# Mutating a minibinder against a hotdog domain protein

The target, an A-factor biosynthesis hotdog domain-containing protein from Archangiaceae (possibly one domain of it): MQEAMLIEDGVDGRDTPGVVDEVPAGVLEKLKEWVKTFDPSARLQLPRHLVHKSDPRNVFIARLERVSEARPDELAAQLIFDPTHPYHFEHPQDHVPGMMLMEAGRQLGLAVTHLFYGVALDAMFVLNDVKARFRRFAELGEPVFVYSAVHEKEYRRGRLISMRQAGLFIQRGEFLGSMEGSWSVYDRRLMERLRRRPRPGDGSATSRPMTAPATE

The starting 72-residue minibinder: MYFDDDSWEIIRAILSALDSDLDDDDDDDDDDDDYIYDLEVYFKQEDDDDDGDFYYQLTIRINGTEYSFRFS

Folding the sequences together gives this model.
Amino acid sequence: MQEAMLIEDGVDGRDTPGVVDEVPAGVLEKLKEWVKTFDPSARLQLPRHLVHKSDPRNVFIARLERVSEARPDELAAQLIFDPTHPYHFEHPQDHVPGMMLMEAGRQLGLAVTHLFYGVALDAMFVLNDVKARFRRFAELGEPVFVYSAVHEKEYRRGRLISMRQAGLFIQRGEFLGSMEGSWSVYDRRLMERLRRRPRPGDGSATSRPMTAPATE
Amino acid sequence: MYFDDDSWEIIRAILSALDSDLDDDDDDDDDDDDYIYDLEVYFKQEDDDDDGDFYYQLTIRINGTEYSFRFS
């Protein structure tokens, strides 16, 4: 039962502020209750706009909740993967590729930011860094959960301008891996003004990715 | 929308290519239960020097082998 409490390298299992390296026992209990209520025939998933996708088949988050009101920066999520998706499963495989887990982590960061930190759906997100580590394949047909915590929140005039989120990926009570990232949030119109391309002949535009992704 | 499709798509494309390379093992006696796919990915915008220029560092480590990519 408590054996599902994992440490990324098996070193220390402390719940350190701003770092997630183990799943607290109370969270494990919550995930076990979610397994009991899991209905694979229910097509539960977040609305596509919360994860910035155009095609609902590319939405990998099924459930997303705060762990408790007493710890509002700790989140539990259930992932969903469609094994019949032609782009992601063109090769016959029994497992979820690591890149799909990373995309789910990206979507989780977006959804958490919008749902729990009051950020407008059209805000511009700038990725500052990401680190991911995966030590096990995720099996298709079994629910994958993510326990995560938000830290390093910065506010200006009561509005979130940046945060960091670290999460642990769990399946069958076992640790699959972890992902952590930090991003900044900007008003879309302000960001578009600040990202105007350099003048011709001034530096290499290819050396500074300047994107306004609206696809998906 | 700036959870940066170009940067993320680069990360995704490289991971997909490396993941496909790992799947090209001709050995069909798979024992997937014992294989631990040790994957680390690190991506960060870094300051190149005093000139105010930036580059992006992507480091991917697969089963002890490290791949390093720099974009500027």

The site combined a strand edge with a neighboring helix. The binder's first strand paired with the target's backbone at V130, A132 and F134, while its helix lay against target M99, M102, E103 and R106. Its N-terminal loop reached target M124 through L127.

The structures and binding effects here all came from prediction, so they are plausible guesses rather than measurements. Every mutation was made in the binder, and each trial was compared with the best design up to that point, the current lead.

## Trial 1: Y2A, L15I, S16N, F54Y

Together, Y2A, L15I, S16N and F54Y were predicted to be helpful, and this variant became the current lead. The pose shifted, and loop position 2 gave up its packing against target M124 and V126. In the helix, I15 still met target M99, while N16 only grazed it. Strand position 54 made no lasting contact either way. These contacts did not explain the gain.

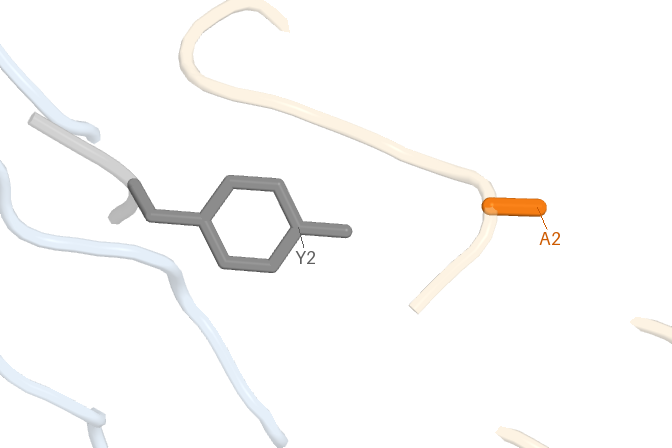
Y2A, with no target residue near enough to draw; close-ups show old side chains in gray, new ones in orange and target residues in blue. The close-ups each come from a single predicted structure, whose polar contacts are dashed; the discussion ignores those that don't recur across predictions.

## Trial 2: D23E, Y35F, K44P

With D23E, Y35F and K44P, predicted affinity fell sharply. No reliable pose emerged. Helix residue D23 had made no lasting contact, loop residue Y35 had rested on target F137, and K44 on target D129. Proline lacks a backbone NH and fits strands poorly, making K44P a plausible but untested culprit.

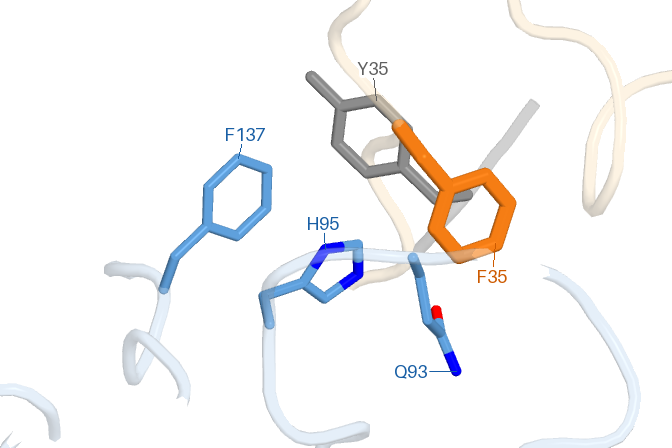
Y35F laid onto the earlier pose, with target Q93, H95 and F137.

## Trial 3: S7F, R12P, Y37F

The S7F, R12P and Y37F variant was predicted to bind far worse. It too could not be placed with confidence. S7 and Y37 had contributed little direct contact, but R12 had touched target M99 and formed a salt bridge with target E103. Proline would remove that bridge and might also have broken the helix.

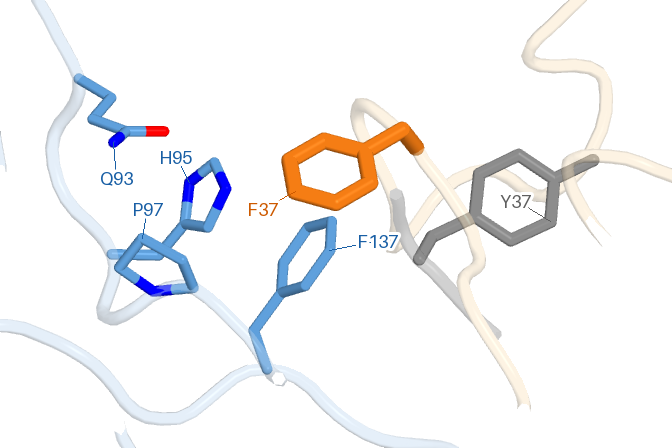
Y37F laid onto the earlier pose, with target Q93, H95, P97 and F137.

## Trial 4: I15L, E40R

I15L and E40R were predicted to diminish binding. L15 reached target M102 as well as M99, but on the strand, R40 replaced a salt bridge to target R133 with a close pairing of positive charges. The pose shifted, and binder I36 took over L39's backbone bond to target F134. Repulsion was a likely contributor.

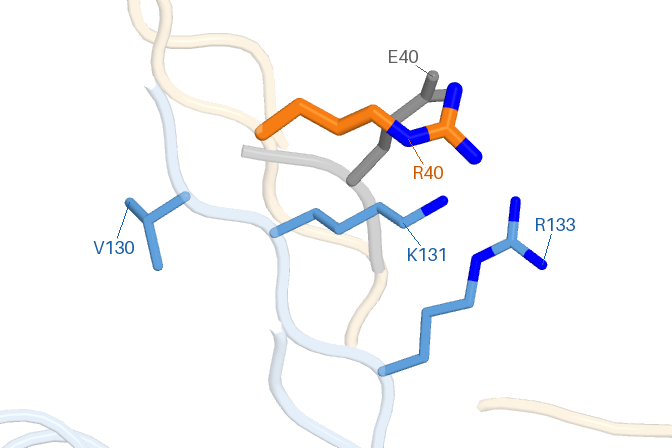
E40R beside target V130, K131 and R133, with the old binder laid onto the new pose.

## Trial 5: D5Y, D38W, E40F

Predicted affinity was essentially unchanged by D5Y, D38W and E40F, so the current lead stayed. Position 5 remained out of steady contact. In a shifted pose, W38 spread across target G98 and F134 through F137, hydrogen bonding to the backbone there. F40 lay against target K131 and R133 without the salt bridge. A gain at one position may have offset a loss at the other.

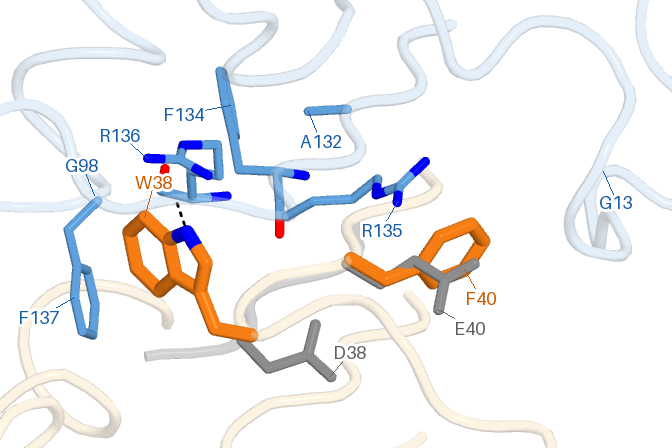
D38W and E40F, with target G98, A132 and F134 through F137.

## Trial 6: Y37L

On its own, Y37L was predicted to be harmful. The loop tyrosine had only brushed target F134 through F137, whereas leucine made a backbone hydrogen bond to F134 as the pose moved. The new bond did not account for the loss, a reminder that an added contact can accompany a poorer overall fit.

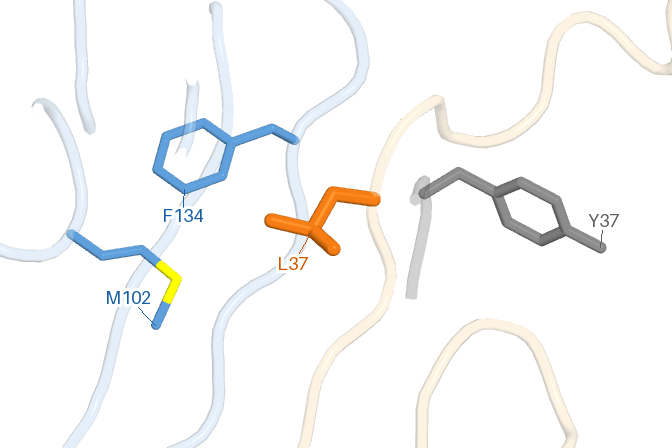
Y37L near target M102 and F134, with the old binder laid onto the new pose.

## Trial 7: D5N

D5N was predicted to be harmless but offered no gain, and was not kept. This helix position had lost its starting salt bridge to target R106 by then. Neither aspartate nor asparagine held a steady contact, which probably explained why the charge mattered so little.

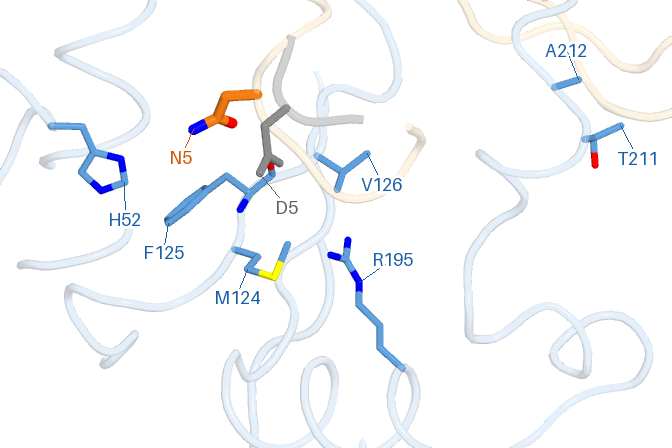
D5N, with target H52, M124, F125, V126 and R195.

## Trial 8: D4M

D4M was predicted to boost binding and was carried forward. The aspartate at the start of the helix had made no lasting contact. Methionine settled against target F125, L127 and W183, and its backbone hydrogen bonded to F125. Nearby, binder M1, F3 and S7 also gained packing. A flexible, nonpolar side chain apparently suited this greasy patch, where a carboxylate would be costly to bury.

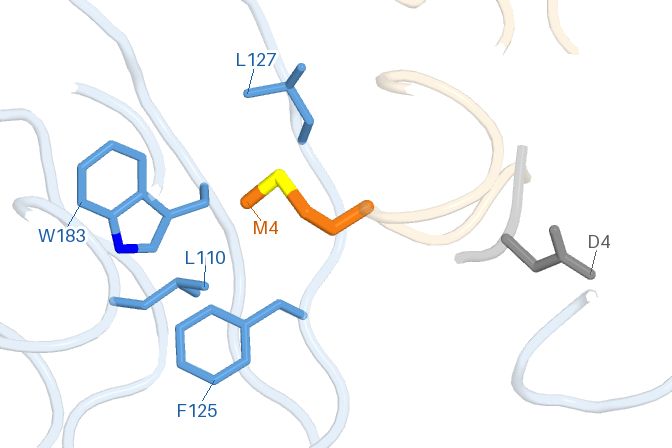
D4M, with target L110, F125, L127 and W183.

## Trial 9: R12A, L39I

Predicted affinity was lower with R12A and L39I. Alanine still touched target M99 but lost the salt bridge to E103. Strand residue L39 had packed against target G98 and bonded to F134's backbone; isoleucine, which branches closer to the main chain, kept neither interaction in the shifted pose. Either mutation could have been responsible.

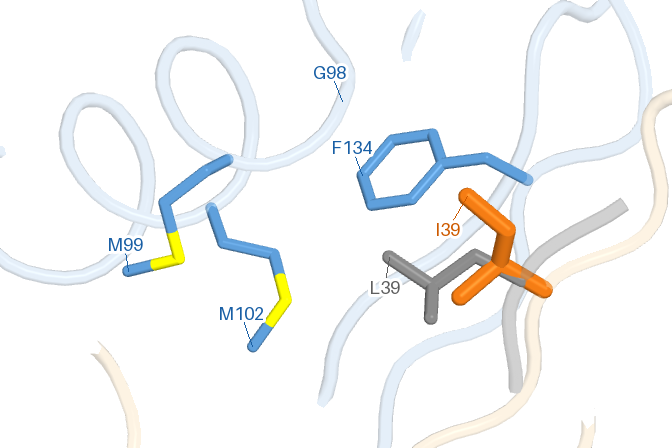
L39I, with target G98, M99, M102 and F134.

## Trial 10: E40L

The single mutant E40L was predicted to bind worse. Leucine preserved the packing against target R133 but could not form the salt bridge. Binder R61 also ended up near R133, and binder Q45 lost its hydrogen bond to target L127. This was the cleanest evidence that a negative charge helped at position 40.

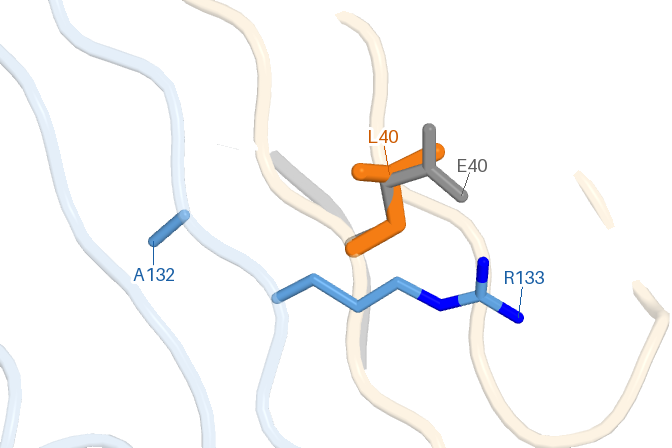
E40L, with target A132 and R133.

## Trial 11: D6E, W8F

Predicted affinity rose with D6E and W8F, giving a new current lead. Helix position 6 had no steady contact before or after. F8 lost tryptophan's contact with target M99 and its hydrogen bond to E103, but kept M102, R106, L127 and M179. Binder M1 and F3 gained packing around target M191 and R195. The smaller ring may have seated the helix better, though it was never tested alone.

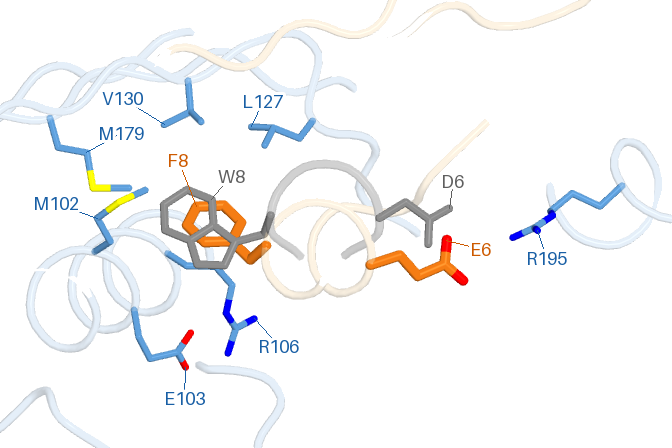
W8F and D6E, with target M102, E103, R106, L127, M179 and R195.

## Trial 12: A2L, S7Q, R12Y

A2L, S7Q and R12Y left predicted affinity about level and were not adopted. L2 hardly reached the target, while Q7 added a hydrogen bond to target L127's backbone. Y12 traded the salt bridge for hydrogen bonds to target E103 and packed across M99, M102 and E103. However, the pose shifted and binder M1, M4 and F8 each lost some packing, perhaps cancelling the gains.

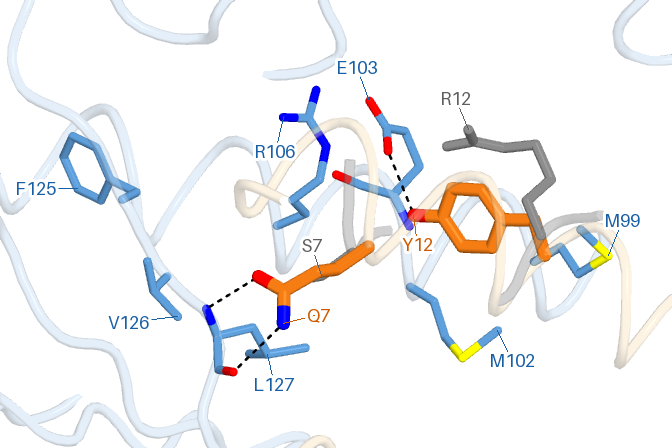
R12Y and S7Q, with target M99, M102, E103, R106 and L127.

## Trial 13: F43M, K44S, Q45E

Combining F43M, K44S and Q45E was predicted to be very harmful. M43 lost the ring's packing against target L127 and V130, and its backbone bond moved from V130 to N128. S44 let go of target D129, and E45 lost glutamine's bonds to target L127 and N128. The strand appeared to have slipped out of register.

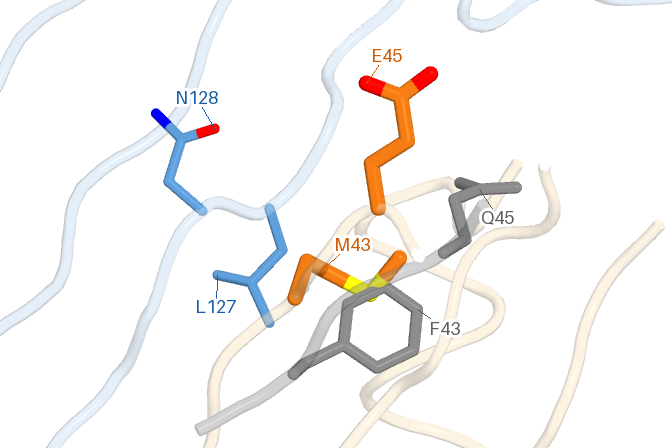
F43M and Q45E near target L127 and N128, with the old binder laid onto the new pose.

## Trial 14: F3L, F8L, I14L

F3L, F8L and I14L lowered predicted affinity. L3 retained only target M124, and L8 no longer reached target L127 or M179. Position 14 stayed out of contact. As the pose moved, binder M4 and S7 also left L127. Leucine may have been too small to fill the space at position 8, although the mutations were not separated.

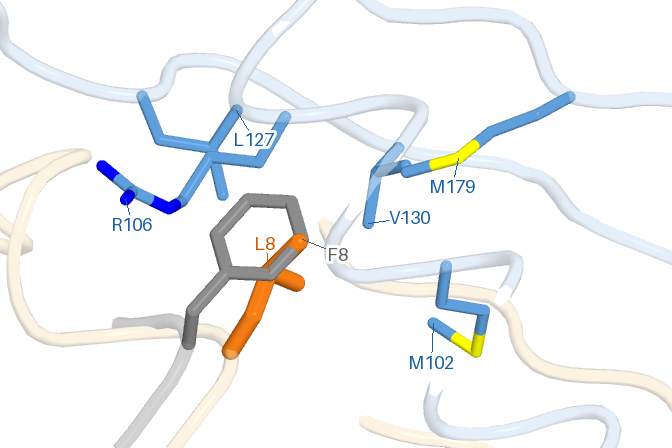
F8L, with target M102, R106, L127, V130 and M179.

## Trial 15: D38N, E40R, D53E

Predicted affinity dropped steeply with D38N, E40R and D53E. No trustworthy pose remained. In the current lead, D38 and E40 both formed salt bridges with target R135, while binder D53 only skimmed the target. Neutralizing one acid and reversing the other probably clashed with this arginine-rich stretch.

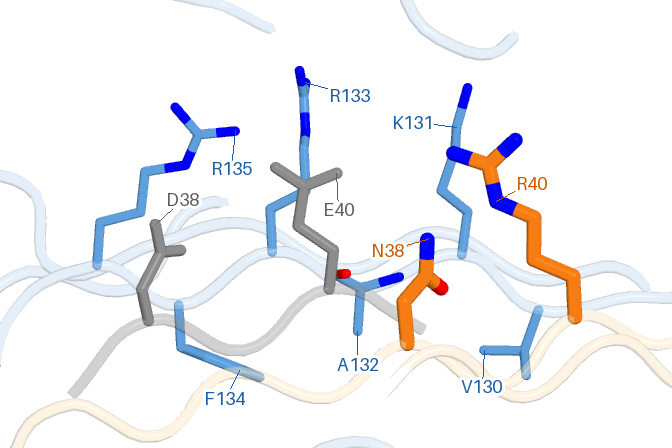
E40R and D38N laid onto the earlier pose, with target V130 through R135.

## Trial 16: Y37N, D38L, L39I, Q45N

The variant with Y37N, D38L, L39I and Q45N was predicted to bind much worse. N37, like tyrosine, made only glancing contact. L38 exchanged the salt bridge to target R135 for packing along R135 through F137. I39 kept its backbone bond to target F134 but lost G98, and the shorter N45 held target N128 but lost L127. Several modest losses may have added up.

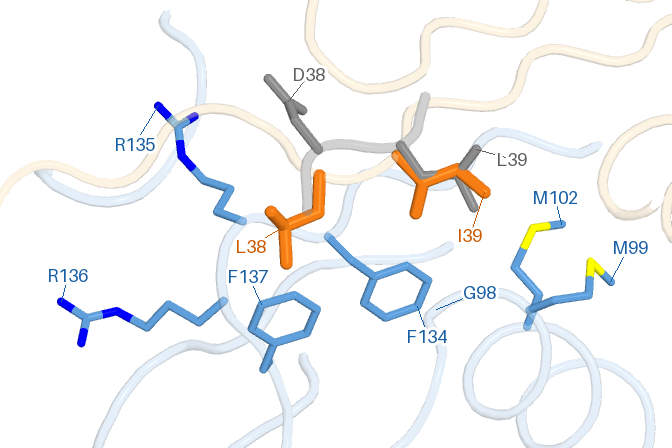
L39I and D38L, with target G98, M99, M102 and F134 through F137.

## Trial 17: F3T, R12Y, Q45M

Predicted affinity was higher with F3T, R12Y and Q45M, and this variant became the current lead. T3 only skimmed the surface phenylalanine had covered. Y12 again lay across target M99, M102 and E103, hydrogen bonding to E103. M45 kept the backbone bond to target N128 and moved its packing from L127 to V126, a nonpolar neighbor suited to methionine. Binder M4 also gained V126, and D5 bonded to target H52. Since R12Y had appeared in a neutral trial too, the credit belonged to the combination.

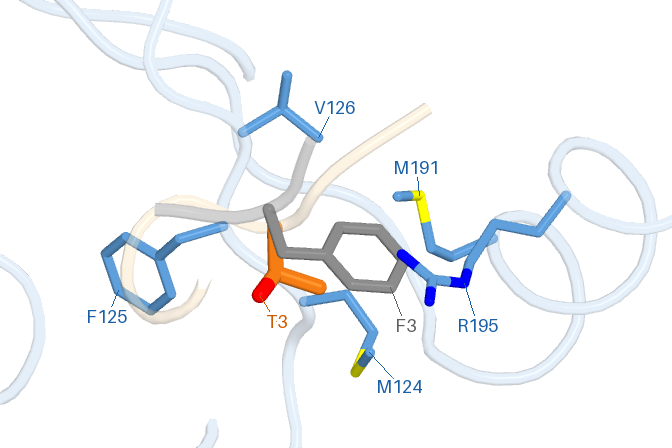
F3T, with target M124, F125, V126, M191 and R195.

## Trial 18: E9A, I11M

E9A and I11M were predicted to leave binding about the same, and were not kept. Helix position 9 made no steady contact in either form. M11 reached target V130 more firmly than isoleucine had, but binder F8 lost that contact, suggesting a simple handover.

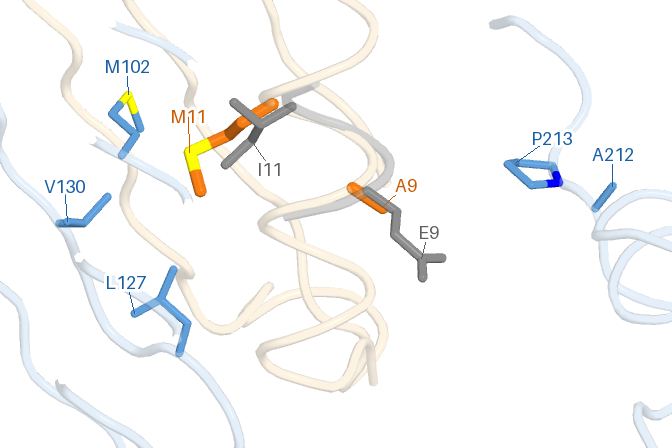
I11M and E9A, with target M102, L127 and V130.

## The final design

The best design came from trial 17. It carried Y2A, F3T, D4M, D6E, W8F, R12Y, L15I, S16N, Q45M and F54Y, had a confidently modelled interface, and was predicted to bind far better than the start.

Its sequence: MATMDESFEIIYAIINALDSDLDDDDDDDDDDDDYIYDLEVYFKMEDDDDDGDYYYQLTIRINGTEYSFRFS

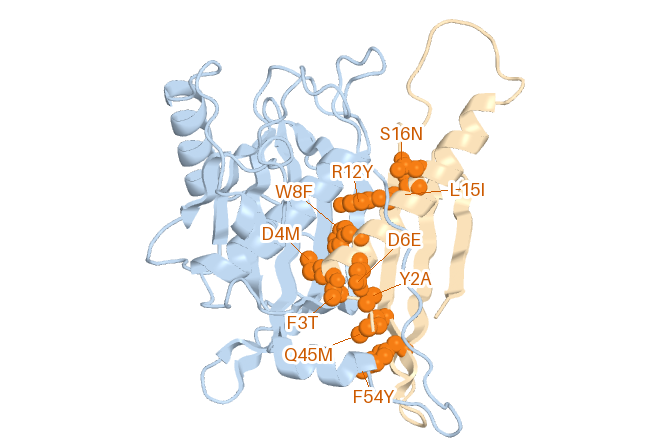
The final complex, with the target in pale blue, the binder in pale orange and side chains that differ from the start as orange spheres.

## What this target wants

The predictions favored an intact binder strand, with positions 39, 41, 43 and 45 bonded to the backbone of target F134, A132, V130 and N128. Leucine, valine, phenylalanine and methionine, respectively, supplied nonpolar packing there. Glutamate at 40 complemented target R133.

On the helix, the best-supported choice was methionine at 4, against target F125, L127 and W183. The predictions also favored an aromatic ring at 8, near target L127 and M179, and a large side chain at 12 able to bond with target E103. Binder I15 and N16 covered target M99. Around the rim of the final model, binder D5, E6 and D53 paired with target R106, R195 and R199, though none was shown to help on its own.

The predictions argued against leucine at 37 or 40. Arginine at 40, isoleucine at 39, leucine at 8, proline at 12 or 44, and rewriting positions 43 through 45 together also looked worth avoiding, though that evidence came only from combined mutations.